# Mutating an antibody Fv against a biotin-requiring enzyme

The target is a biotin-requiring enzyme from Burkholderiales, or possibly one domain of it.

Target sequence: MSEIHLPQDAWQDVEPGTEALLEQWLVKPGDSVKAGQSVAVVVMVKTSIDVLAPEDGVLDQVLIEADATVAQGKPLATLRAA

Starting Fv, numbered sequentially along each chain: VH: QVQLQESGPGLVKPSETLSLTCTVSGFLITIYFDHWVRQAPGKGLEWLGVIYSDGKAFYNTPFTSRLTISVDTSKNQFSLKLSSVTAADTAVYYCARSGSLYFEHWGQGTLVTVSS VL: EIVLTQSPDFQSVTPKEKVTITCRASQSIKVTLHWYQQKPDQSPKLLIKHVSESLSGIPSRFSGSGSGTDFTLTINSLEAEDAATYYCQQSRDIPLTFGQGTKLEIK

Structure prediction before any mutation:
Amino acid sequence: MSEIHLPQDAWQDVEPGTEALLEQWLVKPGDSVKAGQSVAVVVMVKTSIDVLAPEDGVLDQVLIEADATVAQGKPLATLRAA
Amino acid sequence: QVQLQESGPGLVKPSETLSLTCTVSGFLITIYFDHWVRQAPGKGLEWLGVIYSDGKAFYNTPFTSRLTISVDTSKNQFSLKLSSVTAADTAVYYCARSGSLYFEHWGQGTLVTVSS
Amino acid sequence: EIVLTQSPDFQSVTPKEKVTITCRASQSIKVTLHWYQQKPDQSPKLLIKHVSESLSGIPSRFSGSGSGTDFTLTINSLEAEDAATYYCQQSRDIPLTFGQGTKLEIK
């Protein structure tokens, strides 16, 4: 089981303590995903960032719901092997 | 059920400040983005800027020196001030509120004419 | 700044025909592309967000596709009420930008 995170470079040049807004999930728990597939869109200050699946798998659990914020270092969801 | 309404003077003299207010009702989320978009007669849509519900604002490049967007959360209002206007600022001005950087809910628009 | 270029600028169309409108971004915007319809003297109306997700109440004849830099809005079996100007908009980066618009008229 792996975790889905914002890309590490999304936090460069951002004030400490800033949180990202999870705009929308593009997949649902139980959906199959491929490595590199966009699974969510997040608003980070002045940009919308695609969150990518780190590997092939099935989306297991959403940890940050749409319209909620996420702090640096927190996972957005879990991914399990097919 | 979300409603936005622009208000303010429809006629502004050149070199003065264009000032508009958007009043929002029916929007119940606590994290939101308030936008201003304009459309010159017969032309396309132009995004002017955004203010976040926490008061942080960002402006389109041509307007960074003339545009101020502010929010009054207690009145569920946000506003636009555009200084030093010219005839090129004649447009329909729309306000929008969204939980994102695309525009789900729009006001009806208000025409502002810049003329002597 | 991300420039969006629509094609065509204008099209005269026959009812019940398939209409395709394209939007090309000057750099990759992945899936952060949205489509609006604007009828004369009305506010724009969001049709599709994130390339292909239709809003509630949007007729099923409207669909979107693409990713990266090339995006398409398709109207399958055009109806007379679809005469309007259509805009794409990117939310990848501020400043947010729109395409120049595509005006559809009924023959």

All structures and binding outcomes here are computed predictions, and none comes from an assay.

## 1. Heavy-chain G99I, S100Y and Y102F

Heavy-chain G99I, S100Y and Y102F — predicted call: worse than the starting design, which remains the incumbent, the best design so far.

All three positions lie in CDR-H3. Originally, G99 grazes target L21, while S100 and Y102 rest against target E23, the serine through a hydrogen bond as well. The mutant yields no reliable bound structure, so its contacts are unknown and no single mutation can be blamed.

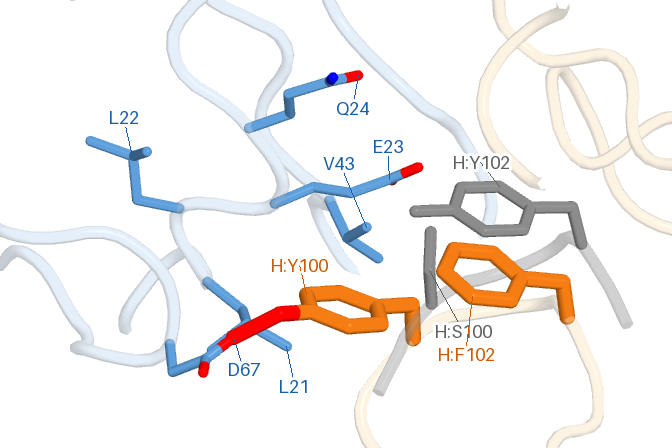
Heavy-chain S100Y and Y102F near target L21, E23, Q24 and D67, with old side chains gray, new ones orange and target residues blue. The close-ups each come from a single predicted structure, whose polar contacts are dashed; a bond that most other predictions lack is treated as absent in the text.

## 2. Heavy-chain G99D

The binder bearing heavy-chain G99D is predicted to stick to the target less well than the incumbent, and is set aside.

Again the complex cannot be modelled with confidence. Glycine takes little room and permits unusual backbone angles. CDR-H3 may need those properties here, and a charge would also be a poor neighbor for the hydrophobic target L21.

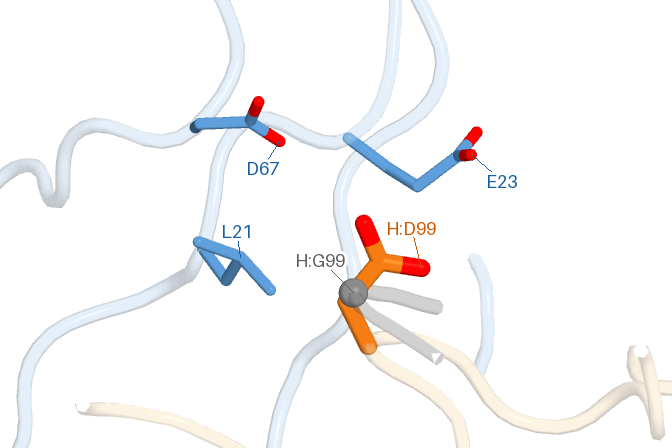
Heavy-chain G99D with target L21, E23 and D67.

## 3. Light-chain K30G

Status of light-chain K30G: predicted affinity greatly improved over the incumbent. The mutation is carried forward.

In CDR-L1, the lysine lies against target D50 but forms no salt bridge, despite their opposite charges. Glycine only brushes that aspartate. Reduced contact does not itself explain the gain; perhaps confining a long, charged side chain costs more than it returns.

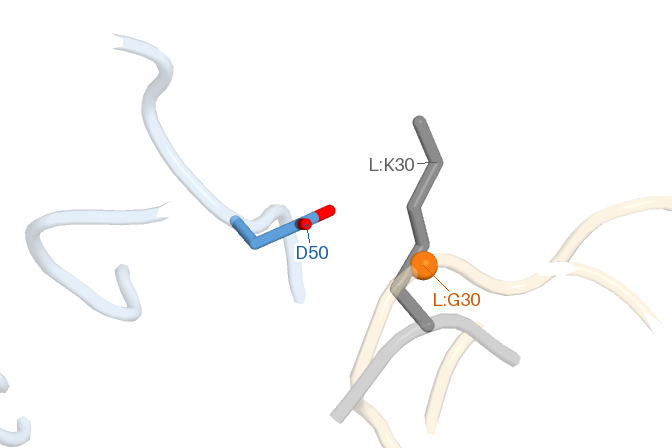
Light-chain K30G beside target D50.

## 4. Light-chain T32Y

With light-chain T32Y, binding drops sharply, per the model, so threonine stays.

This CDR-L1 threonine sits against target S48. Tyrosine also reaches target V41 and D50, hydrogen-bonding to the backbone of target I49 and D50 and to the D50 side chain. Its neighbors pay, however: light-chain V31 loses its packing with target S38 and D50, and light-chain H50 loses its hydrogen bond to target E23. The large ring probably disturbs a fit worth more than its own new contacts.

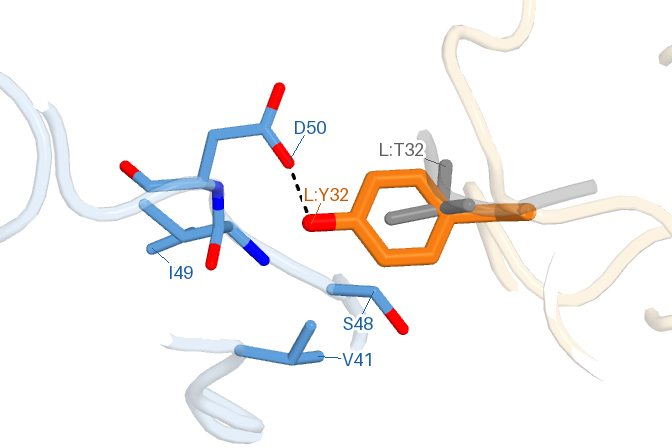
Light-chain T32Y with target V41, S48, I49 and D50.

## 5. Heavy-chain I29R

The binder bearing heavy-chain I29R is predicted to engage the target more tightly than the incumbent does, and replaces it.

Isoleucine at this CDR-H1 position makes no lasting contact with the target. Arginine, long and positively charged, forms a salt bridge with target D67, although light-chain V31 loses its packing against target D50. The bridge is a plausible contributor, but this comparison cannot separate gaining arginine from removing isoleucine.

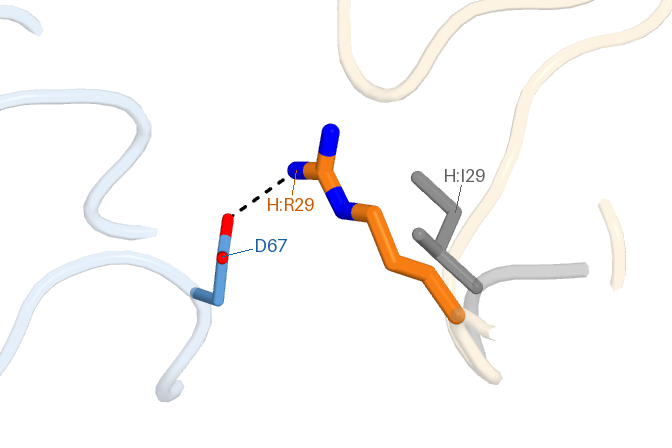
Heavy-chain I29R beside target D67.

## 6. Heavy-chain T30K with light-chain V31L and I94L

For heavy-chain T30K with light-chain V31L and I94L, computed affinity is greatly decreased relative to the incumbent. None of the three is kept.

Heavy-chain position 30 has no stable target contact with either residue. In CDR-L3, L94 preserves the backbone hydrogen bond and packing that I94 makes with target K46. The visible change is in CDR-L1, where the backbone hydrogen bond from V31 to target D50 gives way to leucine packing against target S38 and D50. That exchange is a suspect, though it is not tested alone.

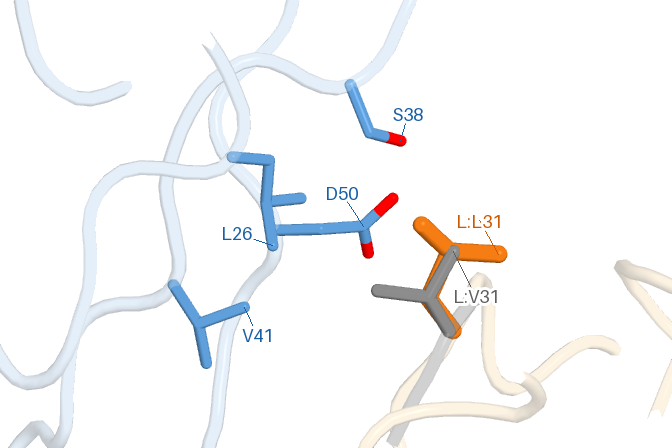
Light-chain V31L with target L26, S38, V41 and D50.

## 7. Heavy-chain R29M and F33K with light-chain K49L

Heavy-chain R29M and F33K with light-chain K49L — predicted call: far worse. The incumbent stands.

Each mutation removes an interaction. Heavy-chain M29 cannot form the salt bridge to target D67. Heavy-chain F33 covers the hydrophobic target L21 and V43, whereas lysine only skims V43. In the light-chain framework, L49 lacks the lysine's hydrogen bond to target Q24.

Elsewhere, heavy-chain I31 leaves target L21, and hydrogen bonds disappear from heavy-chain Y102 to target E23 and from light-chain E53 to target Q24. New packing against target E23, V45 and T47 apparently cannot compensate. Each mutation's share of the loss is unknown.

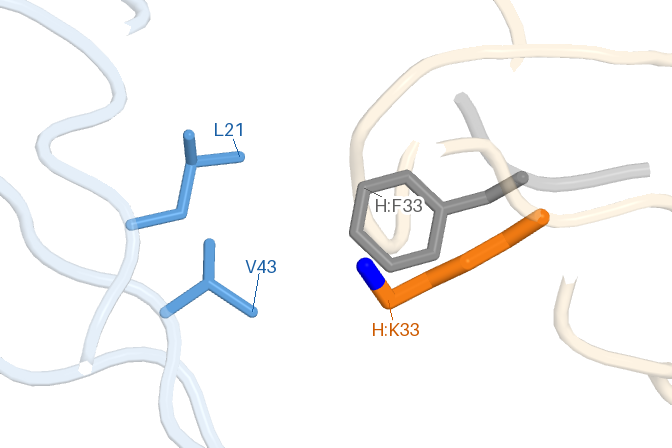
Heavy-chain F33K with target L21 and V43.

## 8. Light-chain I29V, E53L and R92K

The binder bearing light-chain I29V, E53L and R92K is expected to stick to the target better than the incumbent. All three mutations are carried forward.

In CDR-L1, V29 gives up a faint contact with target D50. In CDR-L2, L53 leans against target Q24 where glutamate made a hydrogen bond. In CDR-L3, K92 keeps the backbone pairing with target S48 and adds a hydrogen bond to that residue's backbone. Meanwhile, light-chain H50 loses its hydrogen bond to target Q24, and light-chain S91 its backbone pairing with target S48. With such mixed changes, the credit belongs to the set.

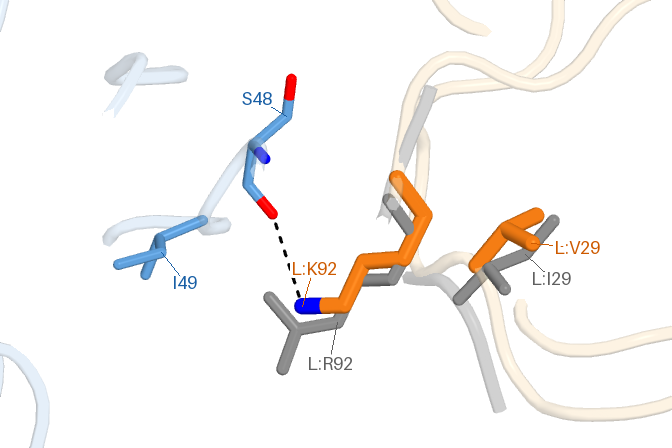
Light-chain R92K and I29V with target S48 and I49.

## 9. Light-chain V31Y

Status of light-chain V31Y: modelled affinity diminished versus the incumbent. Valine is retained.

Valine already contacts target S38 and hydrogen-bonds through its backbone to target D50. Tyrosine keeps both interactions and adds packing against that aspartate, so the contacts do not explain the loss. Together with the leucine in mutant 6, it suggests that this position prefers a compact side chain.

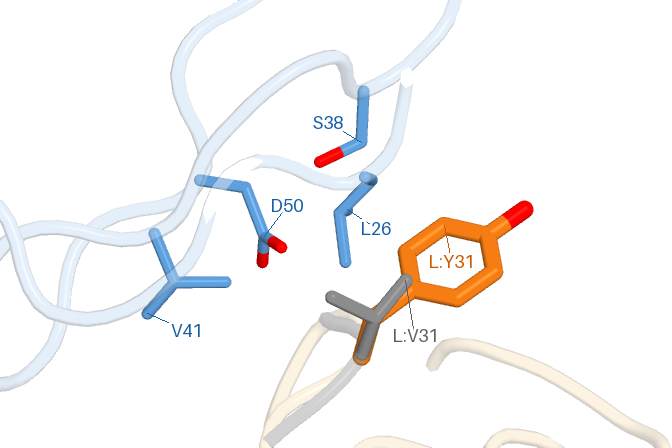
Light-chain V31Y with target L26, S38, V41 and D50.

## 10. Heavy-chain Y102W

With heavy-chain Y102W, binding holds about steady, per the model. The incumbent keeps its tyrosine.

Both residues lie against target E23 and hydrogen-bond to it. Tryptophan offers an aromatic surface and a hydrogen-bond donor, as tyrosine does, which probably lets it fill the same role in CDR-H3.

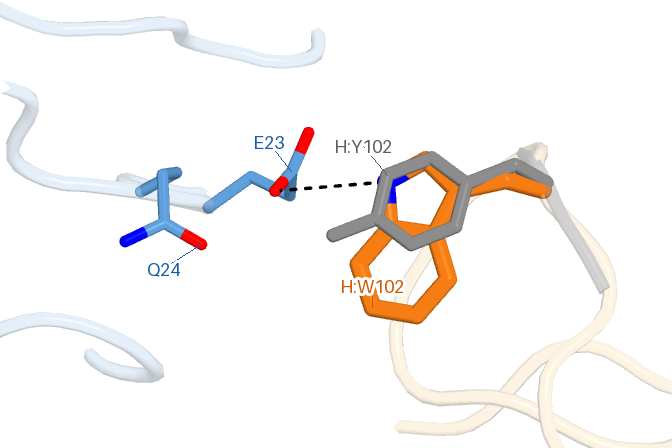
Heavy-chain Y102W with target E23 and Q24.

## 11. Light-chain D93E

The binder bearing light-chain D93E is predicted to engage the target about as tightly as the incumbent does, and is not adopted.

Either acid at this CDR-L3 position makes only glancing contact with target K46 and T47. The extra methylene creates no salt bridge to the lysine: opposite charges can be near each other without pairing.

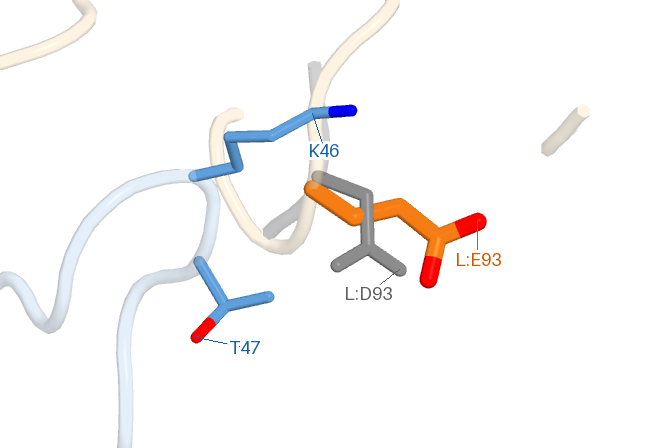
Light-chain D93E with target K46 and T47.

## 12. Heavy-chain Y102R

For heavy-chain Y102R, computed affinity roughly matches that of the incumbent, which is unchanged.

Arginine replaces the tyrosine's hydrogen bond and packing at target E23 with a salt bridge. Tyrosine, tryptophan and arginine thus perform alike. All can donate a hydrogen bond to a carboxylate, which may matter more here than having a ring.

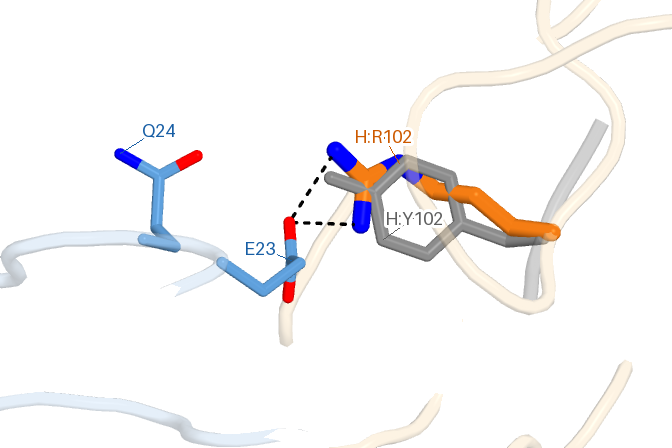
Heavy-chain Y102R with target E23 and Q24.

## 13. Light-chain G30Y

Light-chain G30Y — predicted call: no clear difference. Glycine stays.

Tyrosine settles against target D50, which glycine hardly reaches, yet the added contact brings no evident benefit. Since a large residue is tolerated, the gain in mutant 3 more likely reflects removing lysine than any need for glycine's small size or flexibility.

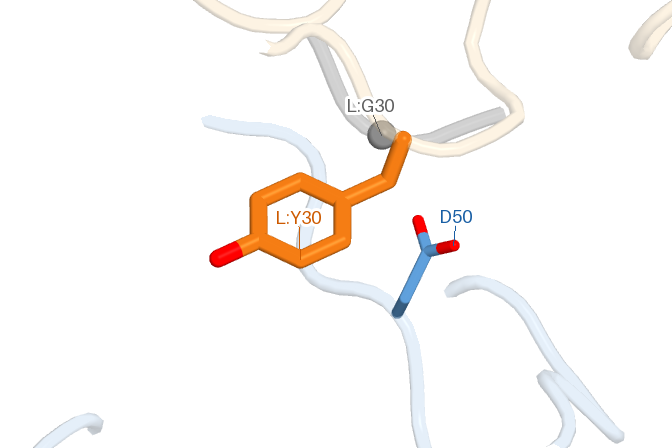
Light-chain G30Y beside target D50.

## 14. Heavy-chain R29L

The binder bearing heavy-chain R29L is expected to stick to the target about as well as the incumbent, which keeps arginine.

Leucine still touches target D67 but cannot form the salt bridge, and light-chain H50 loses contact with target L26. In this background, the bridge appears less important than mutant 5 might suggest.

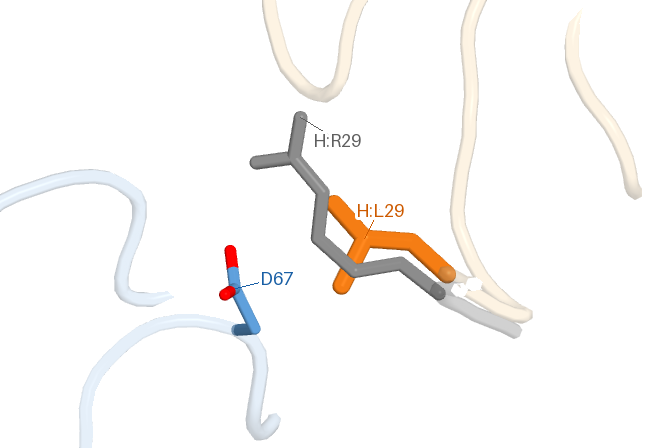
Heavy-chain R29L beside target D67.

## 15. Heavy-chain F58Y

Status of heavy-chain F58Y: predicted affinity essentially retained from the incumbent. The mutation is not carried forward.

In CDR-H2, either ring rests against target K46. The added hydroxyl finds no hydrogen-bond partner on the target, so the shared ring probably does the work.

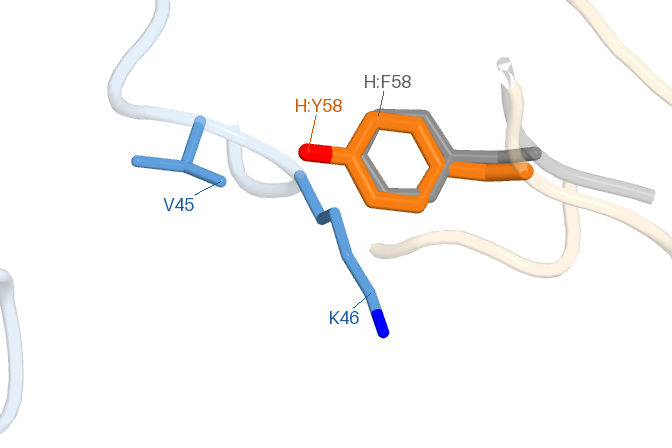
Heavy-chain F58Y with target V45 and K46.

## 16. Heavy-chain R29P

With heavy-chain R29P, modelled binding stays about level, and the incumbent remains.

Proline gives up both the packing and the salt bridge with target D67, and light-chain H50 again loses contact with target L26. Since arginine, leucine and proline are comparable, contact with that aspartate seems dispensable. The gain in mutant 5 may have come from removing isoleucine, or the intervening light-chain mutations may have changed what this position contributes.

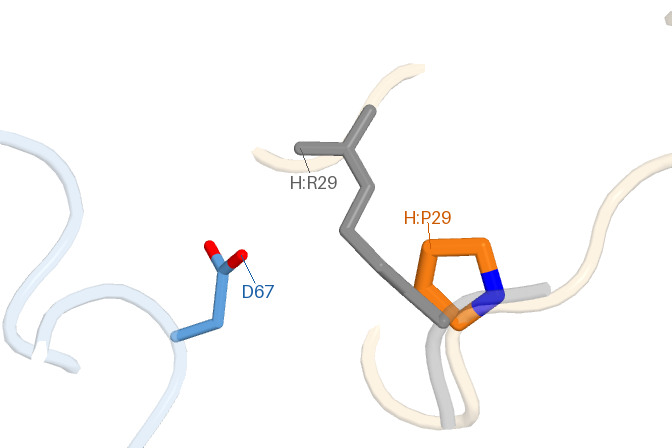
Heavy-chain R29P beside target D67.

## 17. Heavy-chain Y52L and S100R with light-chain H50W

The binder bearing heavy-chain Y52L and S100R with light-chain H50W is predicted to engage the target far less tightly than the incumbent does, and is discarded.

In CDR-H2, Y52 lies against target V45 and hydrogen-bonds to its backbone, whereas leucine scarcely reaches it. Light-chain W50 loses the histidine's hydrogen bond to target E23 and its contact with target L26, while picking up target S48. Heavy-chain R100 gains salt bridges to target E23 and D67, where serine offered a hydrogen bond and packing at E23.

Elsewhere, heavy-chain I31 and F33 both leave target L21, and light-chain V31 loses its backbone hydrogen bond to target D50. These losses appear to outweigh the salt bridges and the new contacts of heavy-chain L101 and light-chain S91, though no one mutation can be singled out.

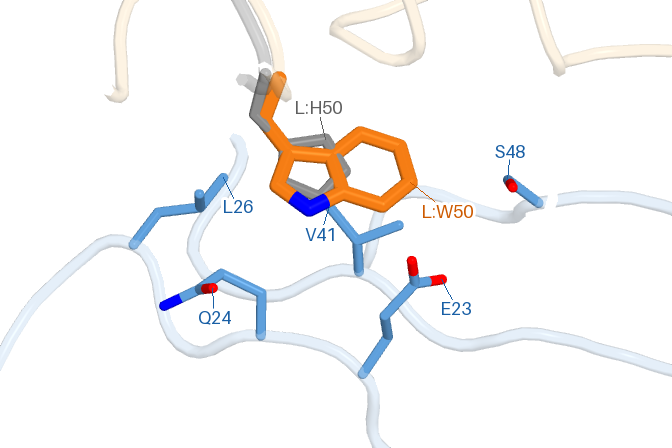
Light-chain H50W with target E23, Q24, L26, V41 and S48.

## The resulting design and what the target wants

The best design is mutant 8, predicted to bind far better than the start. It carries heavy-chain I29R and light-chain I29V, K30G, E53L and R92K.

Final sequence: VH: QVQLQESGPGLVKPSETLSLTCTVSGFLRTIYFDHWVRQAPGKGLEWLGVIYSDGKAFYNTPFTSRLTISVDTSKNQFSLKLSSVTAADTAVYYCARSGSLYFEHWGQGTLVTVSS VL: EIVLTQSPDFQSVTPKEKVTITCRASQSVGVTLHWYQQKPDQSPKLLIKHVSLSLSGIPSRFSGSGSGTDFTLTINSLEAEDAATYYCQQSKDIPLTFGQGTKLEIK

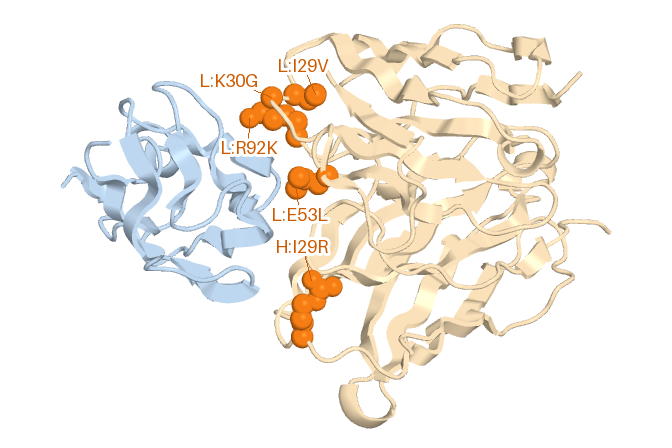
The whole final complex, with the target pale blue, the binder pale orange and side chains that differ from the start as orange spheres.

On the heavy chain, the predictions favor hydrophobic I31, F33 and L101 over target L21 and V43, with aromatic Y52 and F58 against target V45 and K46. Tyrosine serves equally at position 58. Target E23 is met by hydrogen-bond donors: heavy-chain S100, and tyrosine, tryptophan or arginine at heavy-chain 102.

On the light chain, they favor compact V31 and T32 beside target S38, V41, S48 and D50. Light-chain H50 hydrogen-bonds to target E23 and joins light-chain K49 and L53 around target Q24, while light-chain S91, K92 and I94 hold target S48 and K46 through backbone hydrogen bonds. Many residues on both chains are varied only in groups or not at all, so their roles rest mainly on modelled contacts.

The predictions favor keeping glycine at heavy-chain 99, and avoiding lysine at light-chain 30, bulky residues at light-chain 31 and 32, and probably isoleucine at heavy-chain 29. Above all, they favor preserving the existing fit, since mutants that gain contacts while losing those at target L21 or those of light-chain V31 usually fare poorly.